The target is a putative two-component system sensor protein from Bradyrhizobium with an Hpt domain; the sequence shown may be a single domain.

Target sequence: MTDLVQFDESVYQILVSELGEEDALEVLRTFLDDTSGKFSTLATKFEDRLELRREAHSIKSSSATFGFSVLSRLCRELEVGSATMEPAQMLEMVQKMQQSFEQAVVFAETNLLKSGATAA

The site lies on the target's helices and is met by a 69-residue minibinder.

Starting binder: SRRRRAQLTPEEQRNVLEIIKAYFAFLDEIDLIEDPREREAMLARAFRILRIGLEDGSPAEHRRMIAAA

On the target, hydrophobic residues such as Leu15, Leu19, Val27, Phe31 and Phe66 share the site with acidic Asp23, Glu26 and Asp34 and polar His57, Ser58, Ser61 and Thr65. All structures and binding effects described here are computed, and none has been measured. Each trial modifies the current lead, initially the starting binder, and is compared with it.

## Trial 1: Arg5His/Asp28His/Leu54Arg

Binder loop residue Arg5 forms a salt bridge with target Asp23, Asp28 in helix 1 meets target His57 and Ser58, and Leu54 in helix 2 rests against target Leu19 and Asp23. Replacing all three is predicted to weaken binding greatly. No reliable pose emerges, and the individual effects cannot be separated.

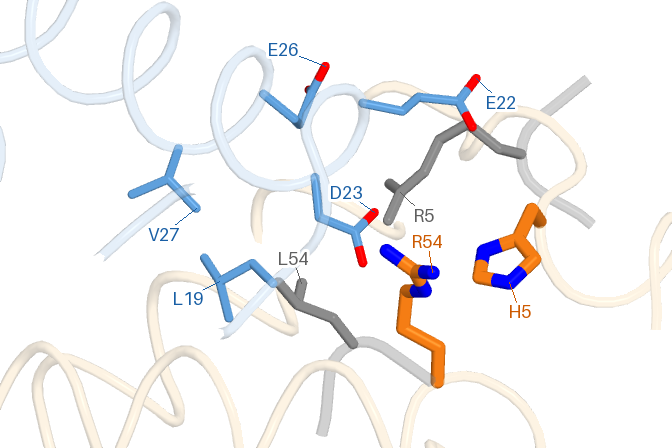
Arg5His and Leu54Arg are overlaid on the earlier pose, with old side chains gray, new ones orange and target residues, including Leu19, Glu22 and Asp23, blue. Each close-up shows one of several predicted models, with close polar atoms joined by dashes; the text goes by what most predictions agree on, which may be fewer bonds.

## Trial 2: Phe24Val

Phe24, in binder helix 1, nestles among target Val27, Thr30, Phe31, Ser62 and Phe66. With valine, predicted binding is far weaker, and the binder cannot be placed with confidence. The short, branched side chain probably fails to fill this largely hydrophobic patch.

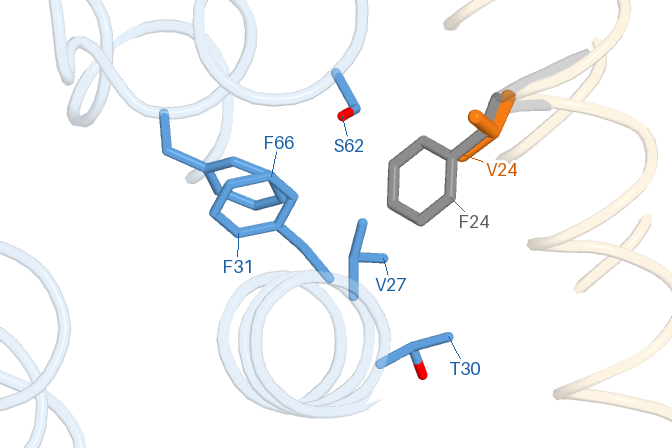
Phe24Val is superimposed on the earlier pose beside target Val27, Phe31 and Phe66.

## Trial 3: Lys21Arg

Lys21 of binder helix 1 only grazes target Thr30 and Asp34. Arginine is predicted to strengthen binding greatly, and this variant becomes the current lead. Arg21 forms a salt bridge with target Asp34, although binder Arg5 loses its bridge to target Asp23. Since the charge is unchanged, arginine's longer reach and broad guanidinium group likely account for the gain.

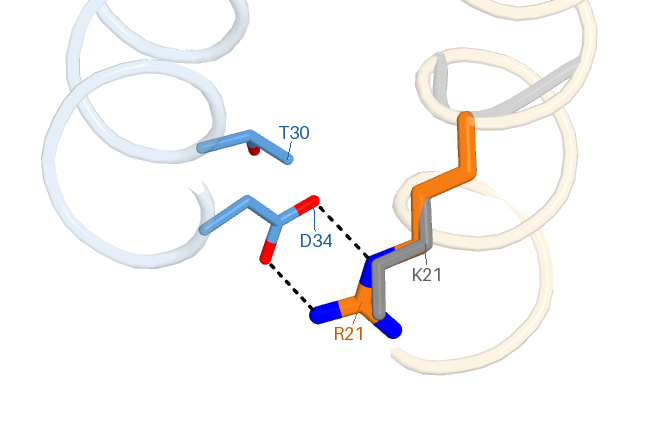
Lys21Arg is shown with target Thr30 and Asp34.

## Trial 4: Ile20Asn

Binder Ile20, in helix 1, lies across target Glu26, Val27 and Thr30. A large loss of predicted binding follows its replacement. Asn20 still contacts Val27 and Thr30 and hydrogen-bonds to the latter, but loses Glu26. The new bond apparently cannot compensate for the reduced nonpolar surface.

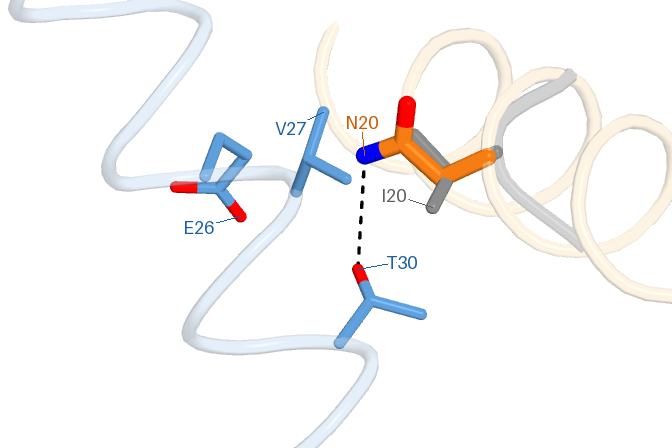
Ile20Asn faces target Glu26, Val27 and Thr30.

## Trial 5: Ile20Gln/Arg21Lys/Leu50Tyr

In the binder, Ile20 covers target Glu26, Val27 and Thr30, Arg21 pairs with target Asp34, and Leu50 of helix 2 touches target Leu19. The combination is predicted to weaken binding severely and yields no dependable pose. Trials 3 and 4 make the first two changes plausible causes, while the effect of Tyr50 is unknown.

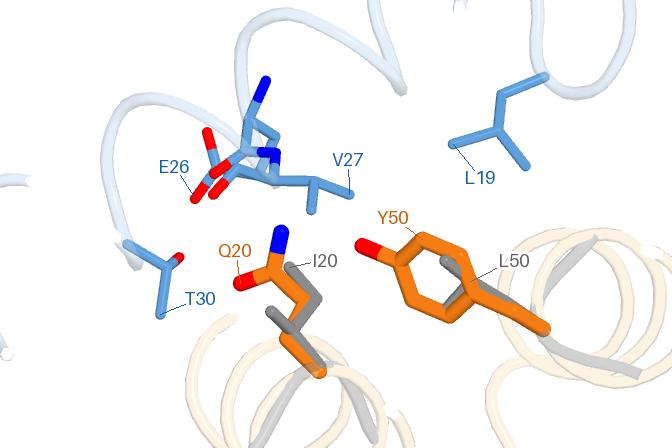
Ile20Gln and Leu50Tyr are laid onto the earlier pose near target Leu19, Val27 and Thr30.

## Trial 6: Val16Ala

Val16 in binder helix 1 makes only marginal contact with target Glu26. Alanine leaves predicted binding about the same and is not kept. It has no stable target contact, suggesting that valine contributes little here.

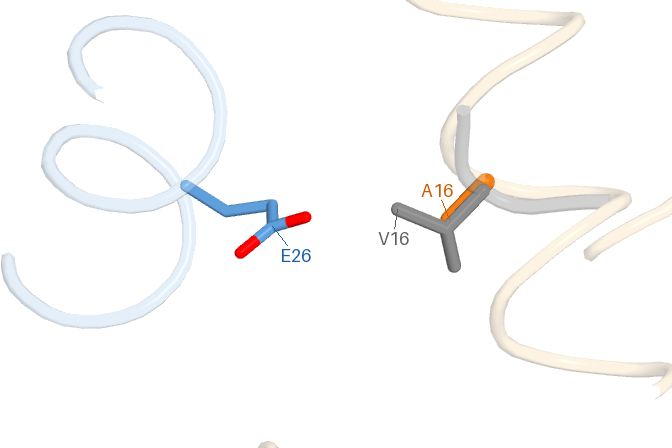
Val16Ala appears beside target Glu26.

## Trial 7: Arg3Pro/Leu27Arg/Asp31His

Binder loop residue Arg3 has no consistent target partner. In helix 1, Leu27 leans on target Ser61, while Asp31 touches target His57, pairs with Lys60 and lies near the like-charged Glu79. Modelled binding falls sharply with the three changes. Without a trustworthy pose, contacts cannot explain the loss.

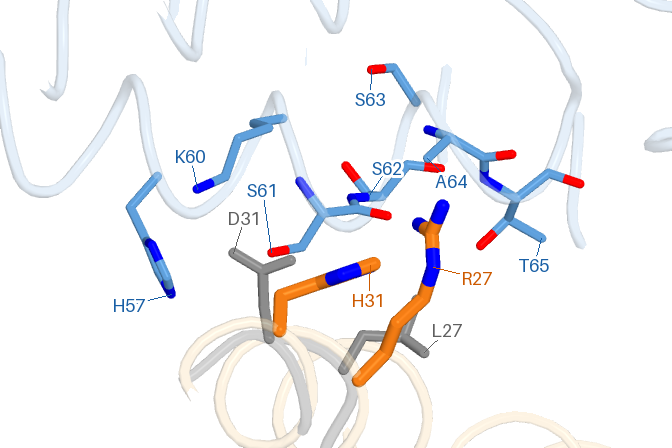
Leu27Arg and Asp31His are overlaid on the earlier pose near target His57, Lys60 and Ser61.

## Trial 8: Tyr23Leu/Phe24Gln/Leu32Ile

Along binder helix 1, Tyr23 hydrogen-bonds to target Thr65, Phe24 occupies the hydrophobic patch, and Leu32 contacts target His57. These changes are predicted to weaken binding greatly. The binder shifts: Gln24 hydrogen-bonds to target His57, while Leu23, Ile32 and the unchanged Ile20 lose their hold. Removal of the Phe24 ring is a likely contributor, given trial 2.

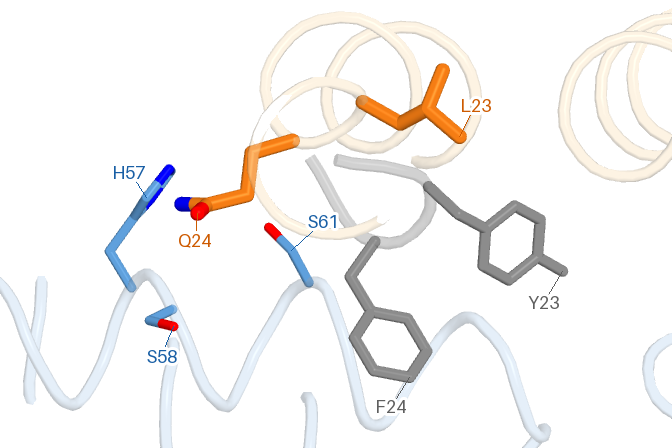
Phe24Gln and Tyr23Leu appear with target His57, Ser58 and Ser61, with the old binder laid onto the new pose.

## Trial 9: Arg4Asn/Val16Arg/Asp31Tyr

Binder loop residue Arg4 brushes target Glu22, Val16 brushes target Glu26, and Asp31 sits by target His57, Lys60 and Glu79. Predicted binding becomes far stronger, and all three changes enter the current lead.

Arg16 forms salt bridges with target Asp23 and Glu26, Tyr31 settles against target Ser61, and Asn4 makes no lasting contact. Binder Asp28 also gains a hydrogen bond to target Ser58. The new charge pairs and relief of repulsion from Glu79 may outweigh the lost Lys60 bridge, but none of these changes is tested alone.

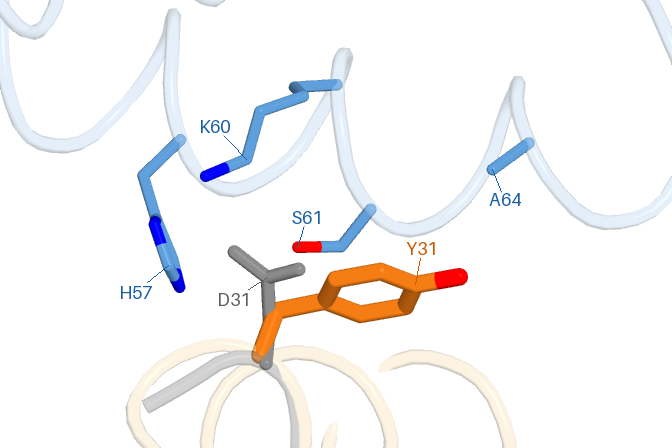
Asp31Tyr is shown among target His57, Lys60, Ser61 and Ala64.

## Trial 10: Leu54Asn

In the current lead, Leu54 of helix 2 rests on target Asp23. Asparagine is predicted to weaken binding substantially. It only skims target Leu19 and Asp23, which suggests that leucine's nonpolar shape provides a useful fit even beside an acidic residue.

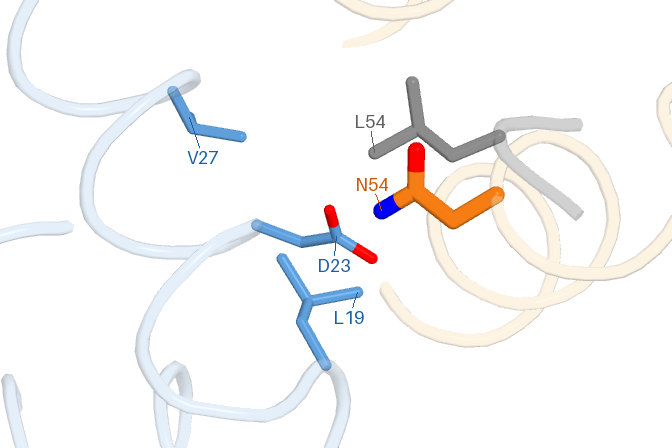
Leu54Asn is drawn with target Leu19, Asp23 and Val27.

## Trial 11: Leu27Asn

Binder Leu27 lies against target Ser61. The change has little effect on predicted binding, so leucine stays. Asn27 hydrogen-bonds to the Ser61 backbone, while binder Phe24 and Asp28 lose their packing against target Thr30 and His57, respectively. These gains and losses may cancel.

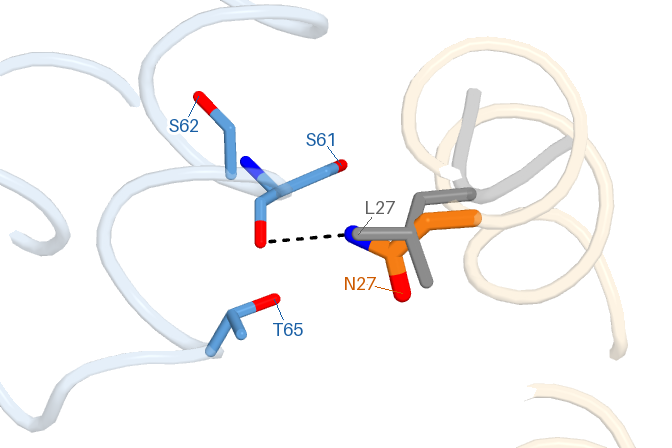
Leu27Asn appears with target Ser61, Ser62 and Thr65.

## Trial 12: Leu17Phe/Tyr23Arg/Leu27Ile

Leu17, Tyr23 and Leu27 of binder helix 1 contact target Thr30, Thr65 and Ser61, respectively. Together, the replacements are predicted to weaken binding greatly. Phe17 keeps Thr30, Arg23 finds no stable partner, and Ile27 moves to Thr65. Other contacts rearrange, with binder Leu54 leaving target Asp23. Losing the tyrosine's hydrogen bond and packing may matter, though this is not isolated.

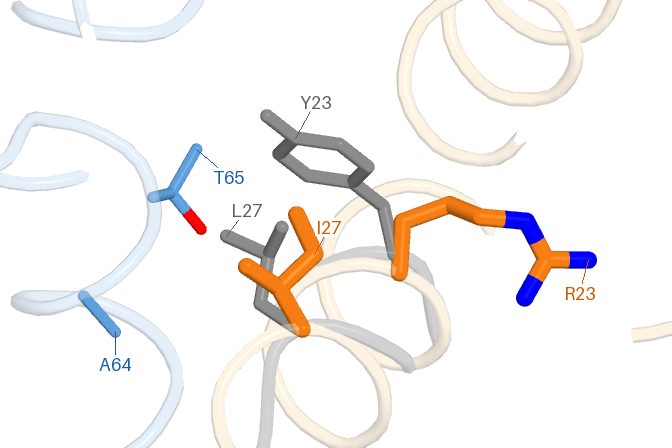
Leu27Ile and Tyr23Arg are shown near target Ala64 and Thr65, with the old binder superimposed on the new pose.

## Trial 13: Asp28Glu

Binder Asp28 lies against target His57 and Ser58, with a backbone hydrogen bond to the first and a further hydrogen bond to the second. Predicted binding is essentially unchanged, and aspartate is retained. Glu28 reproduces these contacts, so there seems to be room for the longer acid.

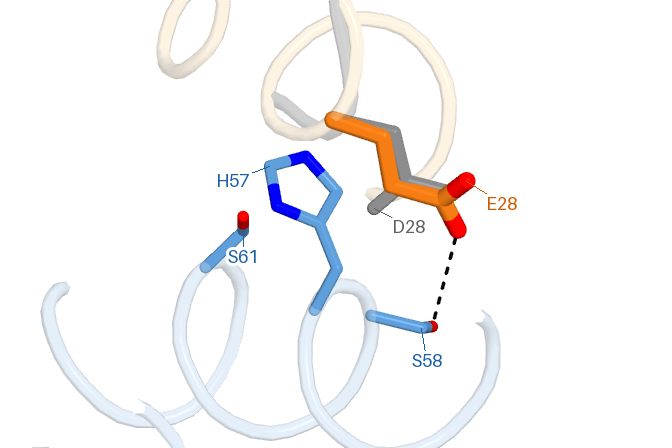
Asp28Glu faces target His57, Ser58 and Ser61.

## Trial 14: Leu27Tyr

Tyrosine replaces binder Leu27, the neighbor of target Ser61. The result is a steep drop in predicted binding. Tyr27 scarcely reaches target Thr65, and hydrogen bonds from binder Tyr23 to target Thr65 and binder Asp28 to target Ser58 disappear, although new contacts form elsewhere. Because asparagine is tolerated, the ring's bulk is a likelier cause than its polarity.

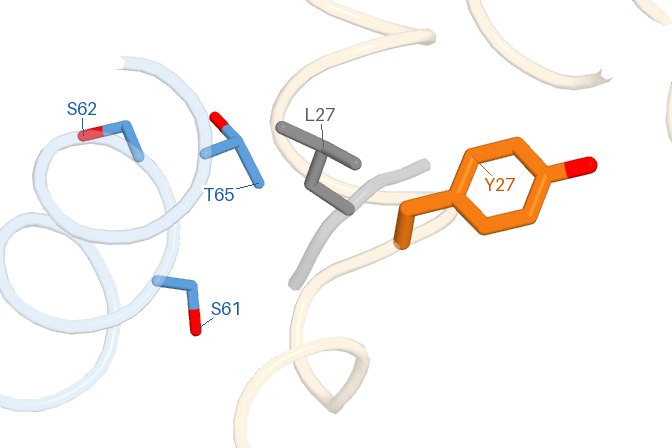
Leu27Tyr is drawn beside target Ser61, Ser62 and Thr65.

## Trial 15: Asp28Leu/Phe47Asn/Arg51Asn

Binder Asp28 engages target His57 and Ser58. In helix 2, Phe47 spans target Ile14, Leu15, Glu18 and Thr65, and Arg51 lies along target Leu19. Changing all three is predicted to weaken binding severely and leaves the pose uncertain. Lost polar contacts, reduced helix 2 packing or both could be responsible.

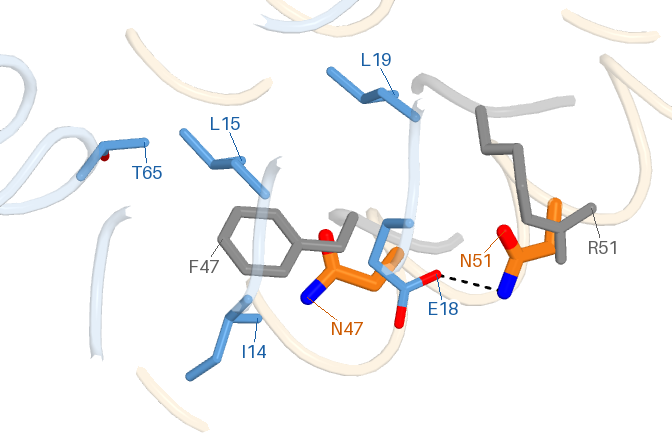
Phe47Asn and Arg51Asn appear with target Ile14, Leu15, Glu18 and Leu19.

## Trial 16: Leu54His

Histidine takes the place of binder Leu54, which contacts target Asp23. Computed binding is much weaker. His54 makes only glancing contact with target Asp23, Glu26 and Val27. Like asparagine, this more polar residue seems unable to reproduce leucine's fit.

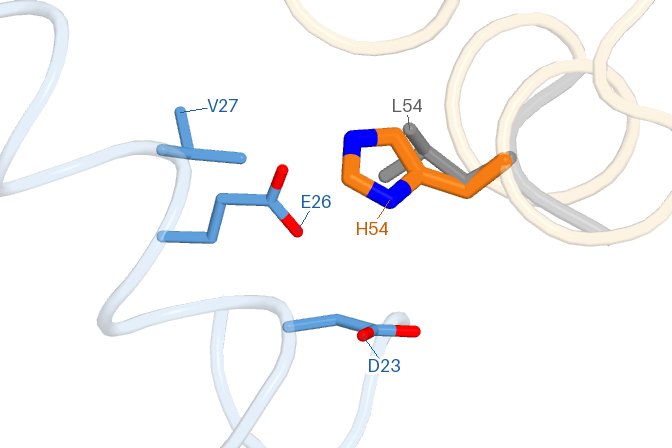
Leu54His is shown with target Asp23, Glu26 and Val27.

## Trial 17: Arg16Tyr/Tyr31Thr/Phe47Tyr

Binder Arg16 bridges target Asp23 and Glu26, Tyr31 touches target Ser61, and Phe47 covers target Ile14, Leu15, Glu18 and Thr65. This set is predicted to weaken binding. Tyr16 lacks the salt bridges and Tyr47 loses Thr65, while Thr31 gains hydrogen bonds to target His57 and Ser61. The missing charge pairs are a plausible but unproven cause.

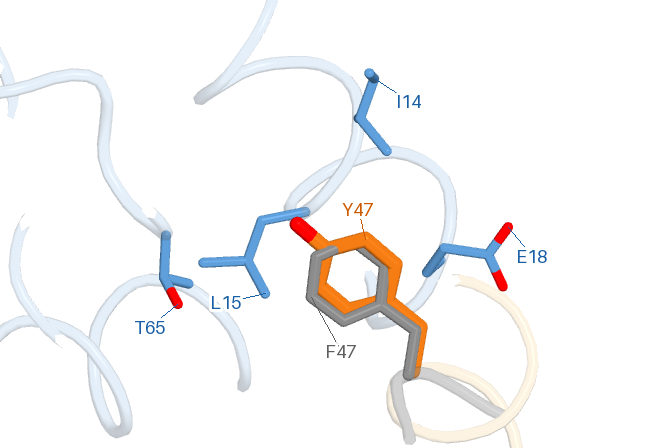
Phe47Tyr is drawn with target Ile14, Leu15, Glu18 and Thr65.

## Trial 18: Leu32Tyr

Binder Leu32 sits against target His57. Tyrosine makes no appreciable difference to predicted binding and is not adopted. It keeps that contact, while binder Asp28 trades a hydrogen bond with target Ser58 for one with His57. Either side chain appears able to cover the histidine.

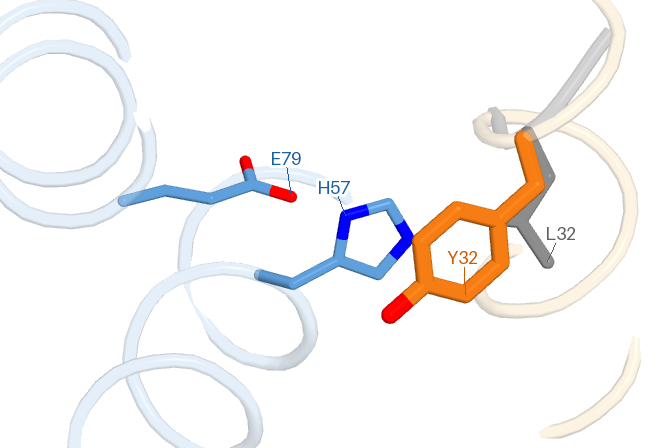
Leu32Tyr appears near target His57 and Glu79.

## The final design and the target's preferences

The best design comes from trial 9 and carries Arg4Asn/Val16Arg/Lys21Arg/Asp31Tyr. It is predicted to bind far more strongly than the starting binder, with a confidently modelled interface.

Final binder: SRRNRAQLTPEEQRNRLEIIRAYFAFLDEIYLIEDPREREAMLARAFRILRIGLEDGSPAEHRRMIAAA

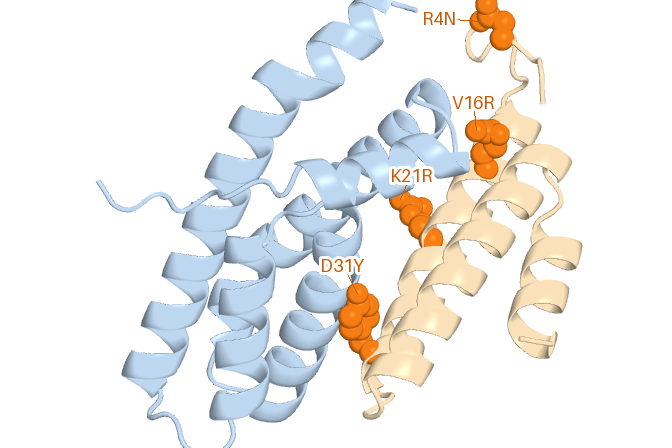
The final complex shows the target in pale blue and the binder in pale orange, with side chains that differ from the start as orange spheres.

The predictions favor a hydrophobic center, with binder Phe24 against target Val27, Phe31 and Phe66, Ile20 alongside it, and Leu54 in helix 2. Single changes support each of these three. Binder Tyr23, Phe47 and Leu50 extend the packing, but are altered only in combinations.

Around this center, the predictions favor arginines that reach the target's acids. The clearest case is binder Arg21 with target Asp34, where lysine falls short. Arg16 with target Asp23 and Glu26 is supported only by combined changes, as is Tyr31.

Near target His57 and Ser61, the models allow more freedom: leucine or asparagine at binder position 27, either acid at 28, and leucine or tyrosine at 32. They argue against shrinking Phe24, placing polar side chains at 20 or 54, and putting a bulky ring at 27.